# Designing a nanobody against a DjlA N-terminal domain protein

The target is the co-chaperone DjlA N-terminal domain-containing protein from Alphaproteobacteria.

Target sequence: MTIQTPMTEQQVLIHLMLAMAAADEAISDAELSRVERLIDFLPVFENFPPEDLDIVTESFVELMSVEEGLDSLMTLLANTLPDELHETAYALAVEIAAADLTVTPEELHLLDMIRDFLKVDKLAAAAIERGARARFHKLPQ

Starting nanobody, numbered sequentially along the chain: QVQLVESGGGLVQPGRSLRLSCAASGYIFGLARRAWYRQAPGKQRELVASISFRGSTEYADSVKGRFTISRDNGKNTVYLQMNSLKPEDTAVYYCNVVEVDYWGQGTQVTVSS

Predicted complex (target, then binder):
């Protein structure tokens, strides 16, 4: 089923988070839980109905089912998100990549693509990554 | 590259149970709405049950209370538990990924004395 509806900034950001969660060909409960919590918590998702996540996820599967799906997603990010949300998009991608406490090579590659397509400054990207690492520290044992 | 593999069909007597499985080889299908359809000879293919990745289910009226769809996202597999089988349930059962209209090869279920 194809619905001719323009994708919103919120929907595109959710597509990005799902792409990160699916990057290594397995989607963990931790990654899905992180997606749900970010949608519920962050101001960029204000007024997004959490129950619509099934609908957006189904749209994501449809988009990613064709050969050029990932390129289409990167184009949608670049065309849909205003400049002030580019760092937000990168921060969300990093949050999902960090959900399992390790970052796979596939996730690193996707982060590189996002950074390049959205032209996220290297200093900003490094700060975002460092902030994520700081938040996910475990207490020393 | 995506493949759907059904298993668990067979010949059973009325009132008995079968459990169908559908394993998917594409990772994206872990996020997809998965469905079971069936087609009896000379009839249109009809929806039996579907389940979203978050576990929201839908059933045809003819199977409510007798069939249960479930999924194991870690194994990328959906199941159809079919209890109290009737001769009217005789059909080829297909698993399907709803968003992309991709179908398995089907598994025959025959309910006969």
């Amino acid at each position: 089923m194809t619905i001719q509806t323009p994708m919103t900034e919120q929907q595109v950001l959710i597509h990005l988070m799902l792409a990160m969660a699916a990057a290594d060909e397995a989607i963990s409960d931790a990654e899905l839980s992180r997606v749900e919590r970010l949608i519920d918590f962050l101001p960029v998702f204000e007024n997004f109905p959490p129950e619509d996540l099934d609908i957006v996820t189904e749209s994501f599967v449809e988009l990613m089912s064709v050969e050029e799906g990932l390129d289409s997603l990167m184009t949608l990010l670049a065309n849909t998100l205003p400049d002030e949300l580019h760092e937000t998009a990168y921060a969300l991608a990093v949050e999902i990549a960090a959900a399992d406490l390790t970052v796979t090579p596939e996730e690193l590659h996707l982060l590189d693509m996002i950074r390049d397509f959205l032209k996220v400054d290297k200093l900003a990207a490094a700060a975002i990554e460092r902030g994520a690492r700081a938040r996910f520290h475990k207490l020393p044992q | 590259q995506v493949q759907l593999v059904e298993s668990g069909g067979g010949l059973v007597q009325p009132g008995r149970s079968l459990r169908l499985s559908c394993a998917a080889s594409g990772y994206i299908f872990g996020l997809a709405r998965r469905a079971w359809y069936r087609q009896a000879p000379g009839k249109q293919r009809e929806l039996v049950a579907s389940i979203s990745f978050r576990g929201s289910t839908e059933y045809a009226d003819s199977v409510k209370g007798r069939f249960t769809i479930s999924r194991d996202n870690g194994k990328n597999t959906v199941y159809l538990q079919m209890n109290s089988l009737k001769p009217e349930d005789t059909a080829v059962y297909y698993c399907n990924v709803v968003e992309v209209d991709y179908w398995g090869q089907g598994t025959q279920v025959t309910v006969s004395s």

Every structure and every effect on binding described here comes from computation, not experiment.

## 1. What do leucine 31 to alanine, arginine 33 to lysine and glutamate 99 to phenylalanine do?

Prediction: Computed affinity decreases sharply, with no reliable binding mode. In the starting design, CDR1's Leu31 lies against target Ile27, Thr57 and Phe60, while Arg33 forms a salt bridge to target Glu58, which CDR3's Glu99 also touches. Alanine offers much less hydrophobic surface, but any of the substitutions could be responsible.

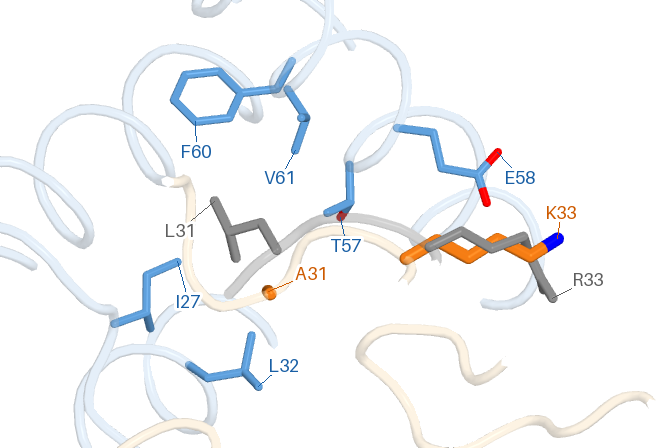
Leucine 31 to alanine and arginine 33 to lysine near target Ile27, Thr57, Glu58 and Phe60, with old side chains gray, new ones orange and target residues blue. Throughout, dashed lines are the polar contacts of just the one model drawn; the text goes by what most predictions agree on, which may be fewer bonds.

## 2. How about leucine 31 to serine with glutamate 99 to asparagine?

Prediction: The pair is predicted to destabilize the complex severely, leaving its arrangement uncertain. Small, polar serine seems a poor replacement for leucine beside target Ile27 and Phe60, though its effect is not isolated.

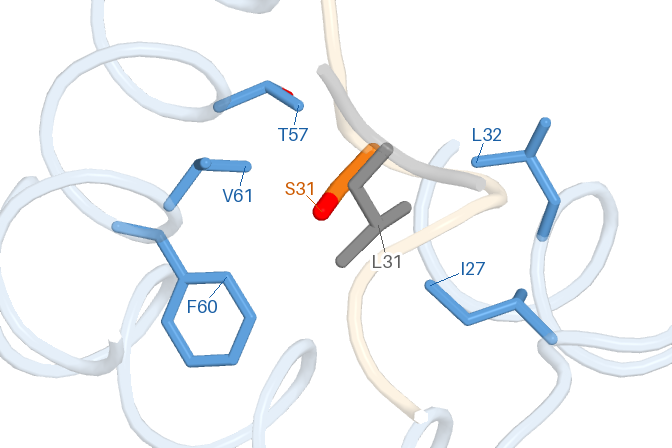
Leucine 31 to serine near target Ile27, Thr57 and Phe60.

## 3. What does glutamate 99 to isoleucine do alone?

Prediction: Modelled affinity increases, making this variant the current lead. Glutamate sat near the like-charged target Glu58. Isoleucine keeps the contacts with target Glu58 and Val61 and also reaches Glu62. Elsewhere, binder Phe29 meets target Val61, and binder Arg33 trades its salt bridge for a backbone hydrogen bond. The wider contact may help, as might removing the charge in this setting.

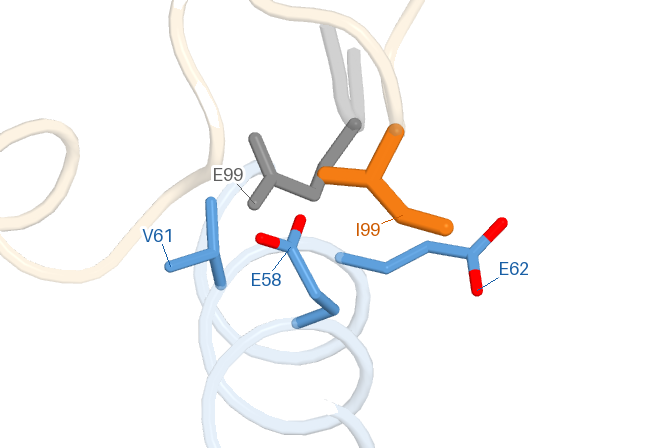
Glutamate 99 to isoleucine beside target Glu58, Val61 and Glu62.

## 4. What follows from phenylalanine 53 to asparagine and valine 100 to asparagine?

Prediction: Predicted affinity decreases steeply, and no dependable complex emerges. CDR2's Phe53 rested against target Leu32 and Thr57, whereas CDR3's Val100 only grazed target Glu62 and Ser65. Losing the aromatic ring is the likelier cause, though unproven.

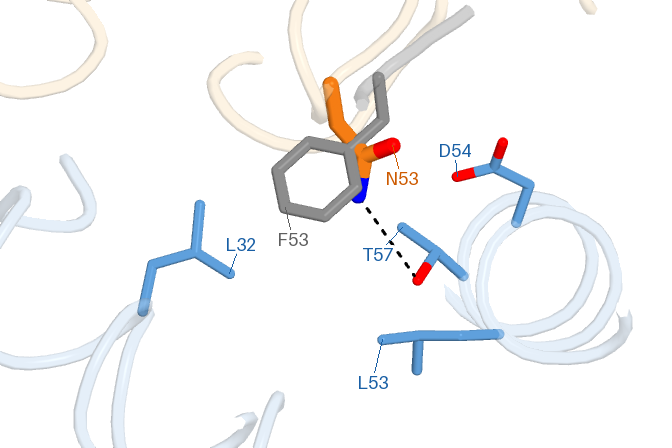
Phenylalanine 53 to asparagine near target Leu32 and Thr57.

## 5. What about phenylalanine 29 to histidine with serine 52 to glycine?

Prediction: These are predicted to destabilize the complex greatly, with no clear placement for the nanobody. Histidine is more polar than the CDR1 phenylalanine that met target Val61, and glycine lacks the hydroxyl of CDR2's Ser52, which hydrogen-bonded to target Asp54. Either loss could matter.

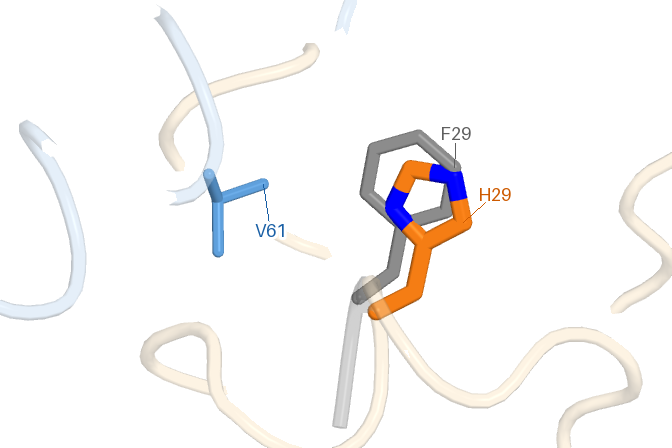
Phenylalanine 29 to histidine beside target Val61.

## 6. How do tyrosine 27 to glutamate, serine 52 to proline and tyrosine 102 to arginine fare?

Prediction: Computed affinity decreases. In CDR1, position 27 loses target Ala22 and keeps only Glu25, now an acid beside an acid. Pro52 cannot maintain the hydrogen bond to target Asp54, and CDR3's position 102 gives up a faint contact with target Ser65. The first two changes are plausible causes.

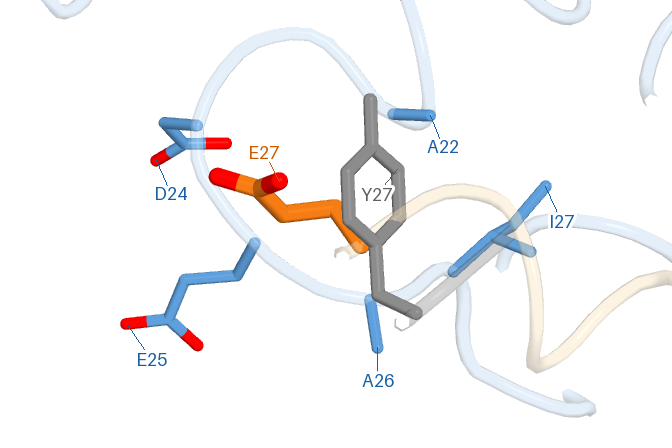
Tyrosine 27 to glutamate near target Ala22 and Glu25.

## 7. What happens with isoleucine 28 to tyrosine and glycine 30 to arginine?

Prediction: This CDR1 pair is predicted to stabilize the complex and is carried forward. Tyr28 keeps target Val61 but loses Met64. Where glycine made no lasting contact, Arg30 forms a salt bridge with target Asp29, hydrogen-bonds to the target Ile27 backbone and leans on target Leu32. Those additions may outweigh the loss.

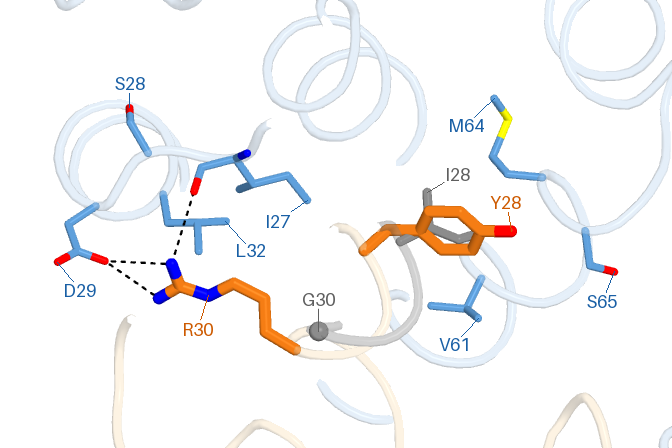
Isoleucine 28 to tyrosine and glycine 30 to arginine near target Ile27, Asp29, Leu32, Val61 and Met64.

## 8. What comes of phenylalanine 29 to tryptophan, alanine 32 to threonine and serine 52 to proline?

Prediction: A large decrease in predicted affinity follows, and the binding mode becomes unreliable. Binder Phe29 and Ala32 both touched target Val61, so enlarging them may crowd that spot. Proline also removes the hydroxyl facing target Asp54.

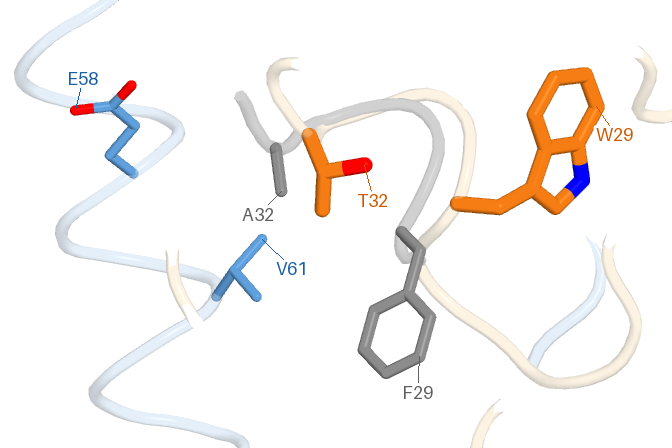
Phenylalanine 29 to tryptophan and alanine 32 to threonine near target Glu58 and Val61.

## 9. How about tyrosine 27 to leucine, arginine 30 to valine and valine 100 to threonine?

Prediction: Modelled affinity decreases. Binder Tyr27 spanned target Ala22 and the Glu25 to Ile27 loop, while leucine reaches only Glu25. Val30 touches target Ile27 but loses arginine's polar bonds, and Thr100 has no steady partner. Binder Leu31 also gains target Leu18 while losing Leu32 and a backbone bond to Thr57, so no single cause stands out.

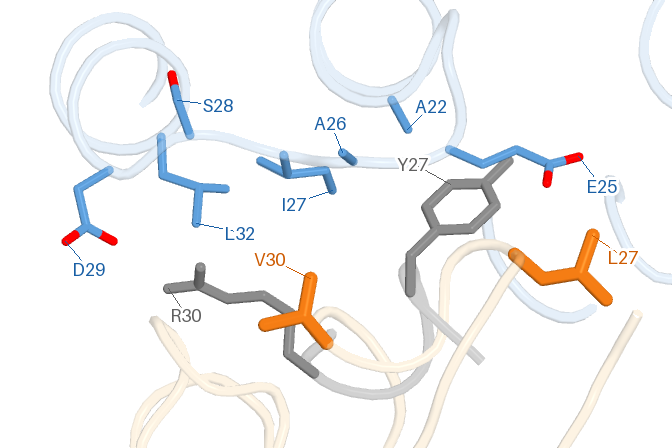
Tyrosine 27 to leucine and arginine 30 to valine near target Ala22, Glu25, Ile27 and Asp29.

## 10. What do tyrosine 28 to isoleucine, arginine 30 to isoleucine and isoleucine 99 to asparagine do?

Prediction: Predicted affinity increases, and the variant becomes the current lead. The restored Ile28 exchanges target Val61 for Phe60 and Met64, a good hydrophobic match. Ile30 makes no steady contact, and Asn99 keeps target Glu62 but not Val61. Binder Arg33 has its salt bridge to target Glu58 again. That bridge and Ile28 may explain the gain, and the bonds made by Arg30 appear dispensable.

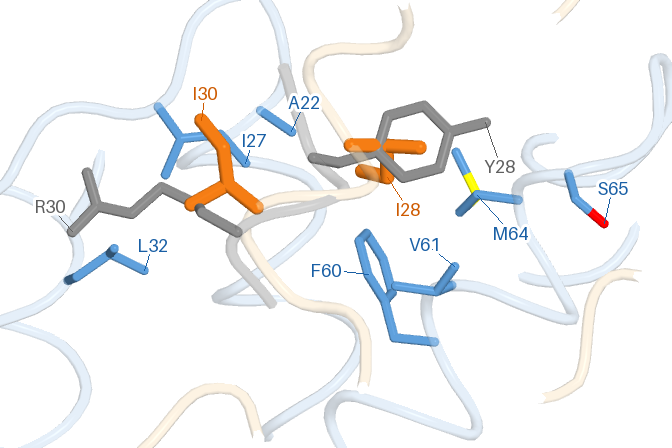
Tyrosine 28 to isoleucine and arginine 30 to isoleucine near target Ile27, Leu32, Phe60 and Met64.

## 11. What does asparagine 99 to glutamate do?

Prediction: Computed affinity is essentially unchanged, so Asn99 stays. Glutamate retains target Glu62 and adds Val61 and the like-charged Glu58. The extra contact may offset the repulsion, which suggests that an acid here is not necessarily costly.

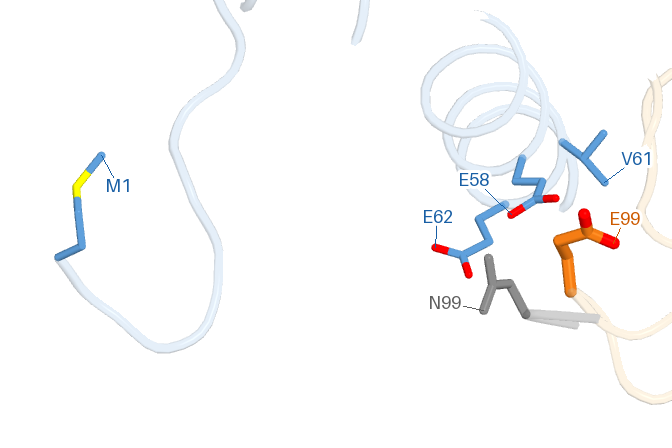
Asparagine 99 to glutamate beside target Glu58, Val61 and Glu62.

## 12. What about isoleucine 28 to arginine, alanine 32 to glycine and asparagine 99 to aspartate?

Prediction: The combination is predicted to destabilize the complex heavily, and the nanobody sits differently. Position 28 leaves target Phe60 and Met64 to form salt bridges with target Asp29 and Glu36. Gly32 and Asp99 lose target Val61 and Glu62, respectively. The new charge pairs apparently cannot replace the original fit.

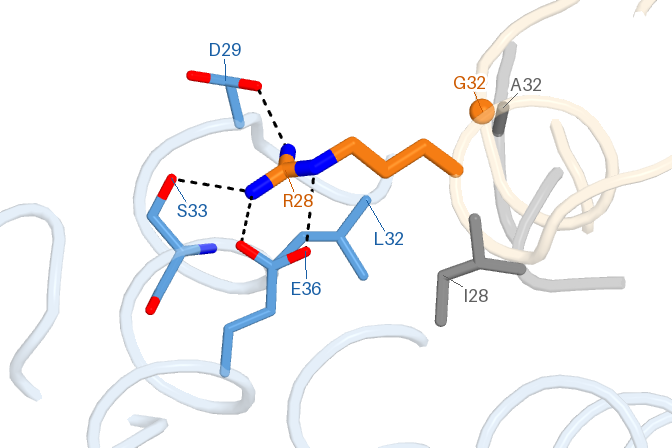
Isoleucine 28 to arginine and alanine 32 to glycine, with the old binder laid onto the new pose near target Asp29, Leu32, Ser33 and Glu36.

## 13. How do tyrosine 27 to arginine and valine 100 to leucine fare?

Prediction: Modelled affinity increases, and both substitutions enter the current lead. Arg27 only brushes target Glu25 and Ile27, which tyrosine touched more fully. Leu100 settles against target Glu62 and Ser65, where valine made only glancing contacts. CDR2's Arg54 also trades a salt bridge with target Glu36 for a hydrogen bond to the target Pro50 backbone. Leucine's reach may help, as may arginine's charge on this acidic surface.

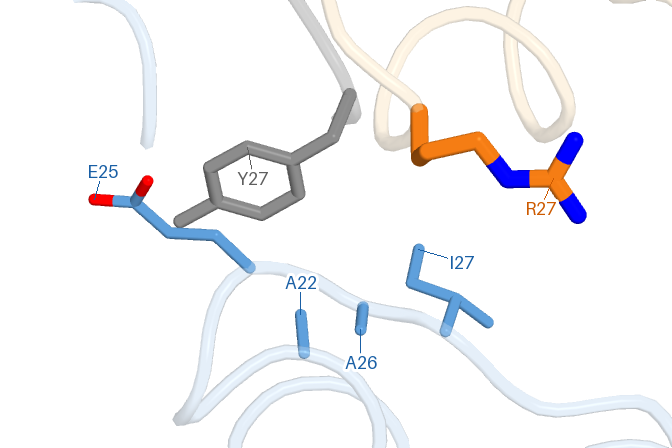
Tyrosine 27 to arginine near target Glu25 and Ile27.

## 14. What happens with leucine 31 to glycine and phenylalanine 53 to leucine?

Prediction: Predicted affinity decreases drastically, and the nanobody finds no convincing position. In the current lead, Leu31 nestles among target Leu18, Ile27, Leu32, Thr57 and Phe60, and Phe53 also meets target Thr57. Glycine would leave that mostly hydrophobic site empty, and the smaller Leu53 may add to the loss.

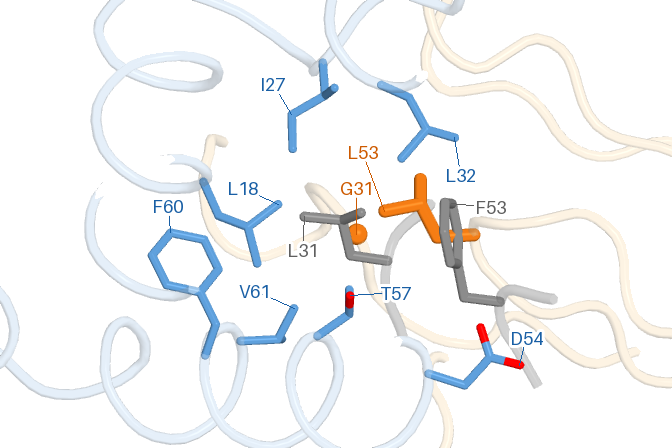
Leucine 31 to glycine and phenylalanine 53 to leucine near target Leu18, Ile27, Leu32, Thr57 and Phe60.

## 15. What follows from arginine 33 to asparagine and arginine 54 to histidine?

Prediction: A major destabilization is predicted, with no trustworthy binding mode. Binder Arg33 paired with target Glu58, while Arg54 lay along target Pro50, Leu53 and Asp54, making hydrogen bonds involving the backbone. Both replacements are shorter and largely uncharged, which probably suits this acidic helix poorly.

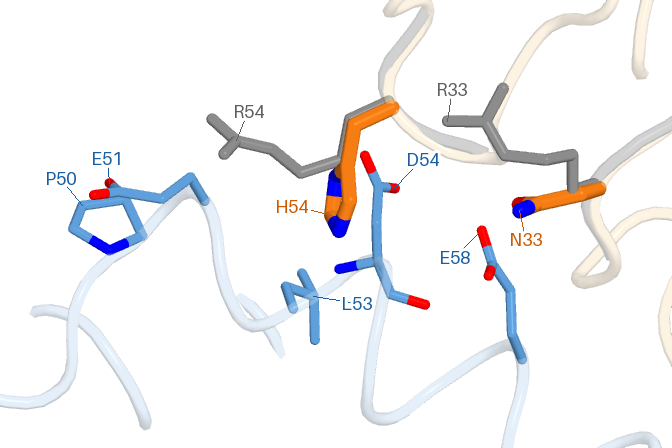
Arginine 33 to asparagine and arginine 54 to histidine, laid onto the earlier pose near target Pro50, Asp54 and Glu58.

## 16. What does leucine 31 to arginine do alone?

Prediction: Computed affinity decreases sharply, and the complex can no longer be modelled reliably. Arginine would probably have to bury its charge among target Leu18, Ile27, Leu32 and Phe60. This isolated substitution supports the idea that losing Leu31 hurt the earlier combinations too.

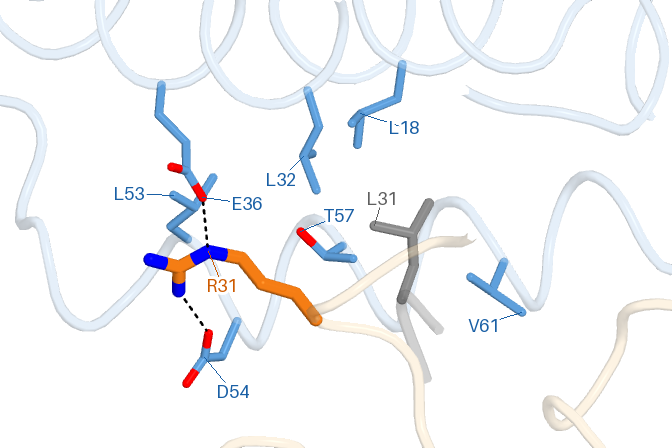
Leucine 31 to arginine near target Leu18, Leu32 and Thr57.

## 17. How about serine 56 to threonine?

Prediction: Predicted affinity holds about level, and serine is kept. This CDR2 position only skims target Asp54 with either residue, so the added methyl group seems to have little to engage.

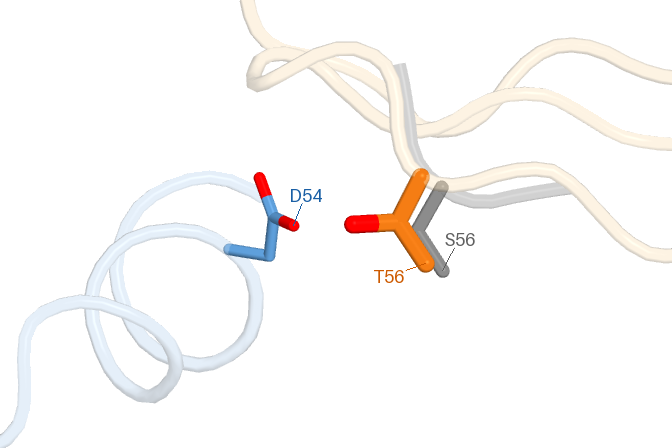
Serine 56 to threonine beside target Asp54.

## 18. What does serine 56 to lysine do?

Prediction: Modelled affinity shows no real change, and the current lead stands. Lysine could in principle pair with target Asp54, but its contact remains as slight as serine's, with no salt bridge.

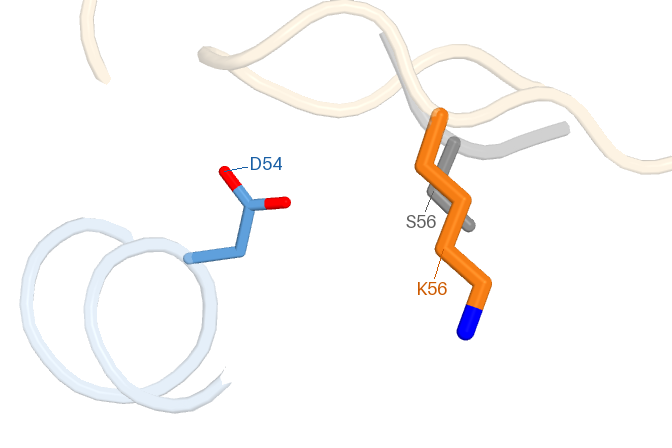
Serine 56 to lysine beside target Asp54.

## What this target wants from a binder

The best design is variant 13, with a confidently modelled interface and far higher predicted affinity than the start. It carries tyrosine 27 to arginine, glycine 30 to isoleucine, glutamate 99 to asparagine and valine 100 to leucine.

Final nanobody: QVQLVESGGGLVQPGRSLRLSCAASGRIFILARRAWYRQAPGKQRELVASISFRGSTEYADSVKGRFTISRDNGKNTVYLQMNSLKPEDTAVYYCNVVNLDYWGQGTQVTVSS

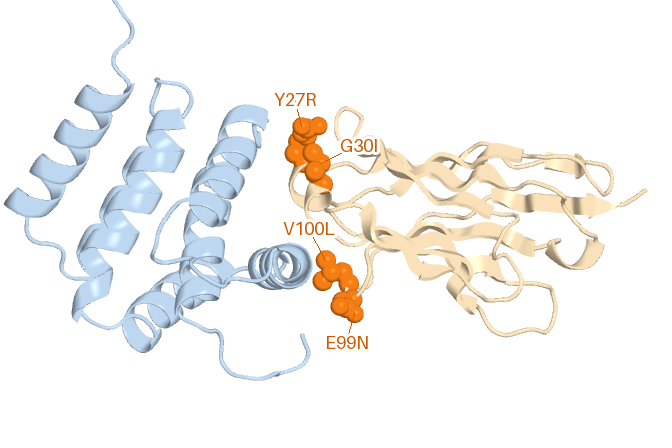
The final complex, with the target pale blue, the binder pale orange and side chains that differ from the start as orange spheres.

The predictions favor a hydrophobic CDR1 core. Binder Leu31 has the clearest support, filling the site lined by target Leu18, Ile27, Leu32 and Phe60. Alongside it, Ile28 covers target Phe60 and Met64, while Phe29 and the small Ala32 meet target Val61.

Along the neighboring helix surface, they favor keeping binder Arg33 for target Glu58, Ser52's hydroxyl for Asp54, Phe53's ring for Thr57, and Arg54's long side chain for Pro50 through Asp54, although these were only changed in combinations. In CDR3, the favored design has Asn99 hydrogen-bonding to target Glu62 and the hydrophobic Leu100 reaching Glu62 and Ser65. Binder positions 30, 56 and 99 accept varied chemistry.

The predictions argue against shrinking or charging Leu31, crowding target Val61, stripping away the Ser52 hydroxyl or both helix-facing arginines, and trading hydrophobic fit for new salt bridges.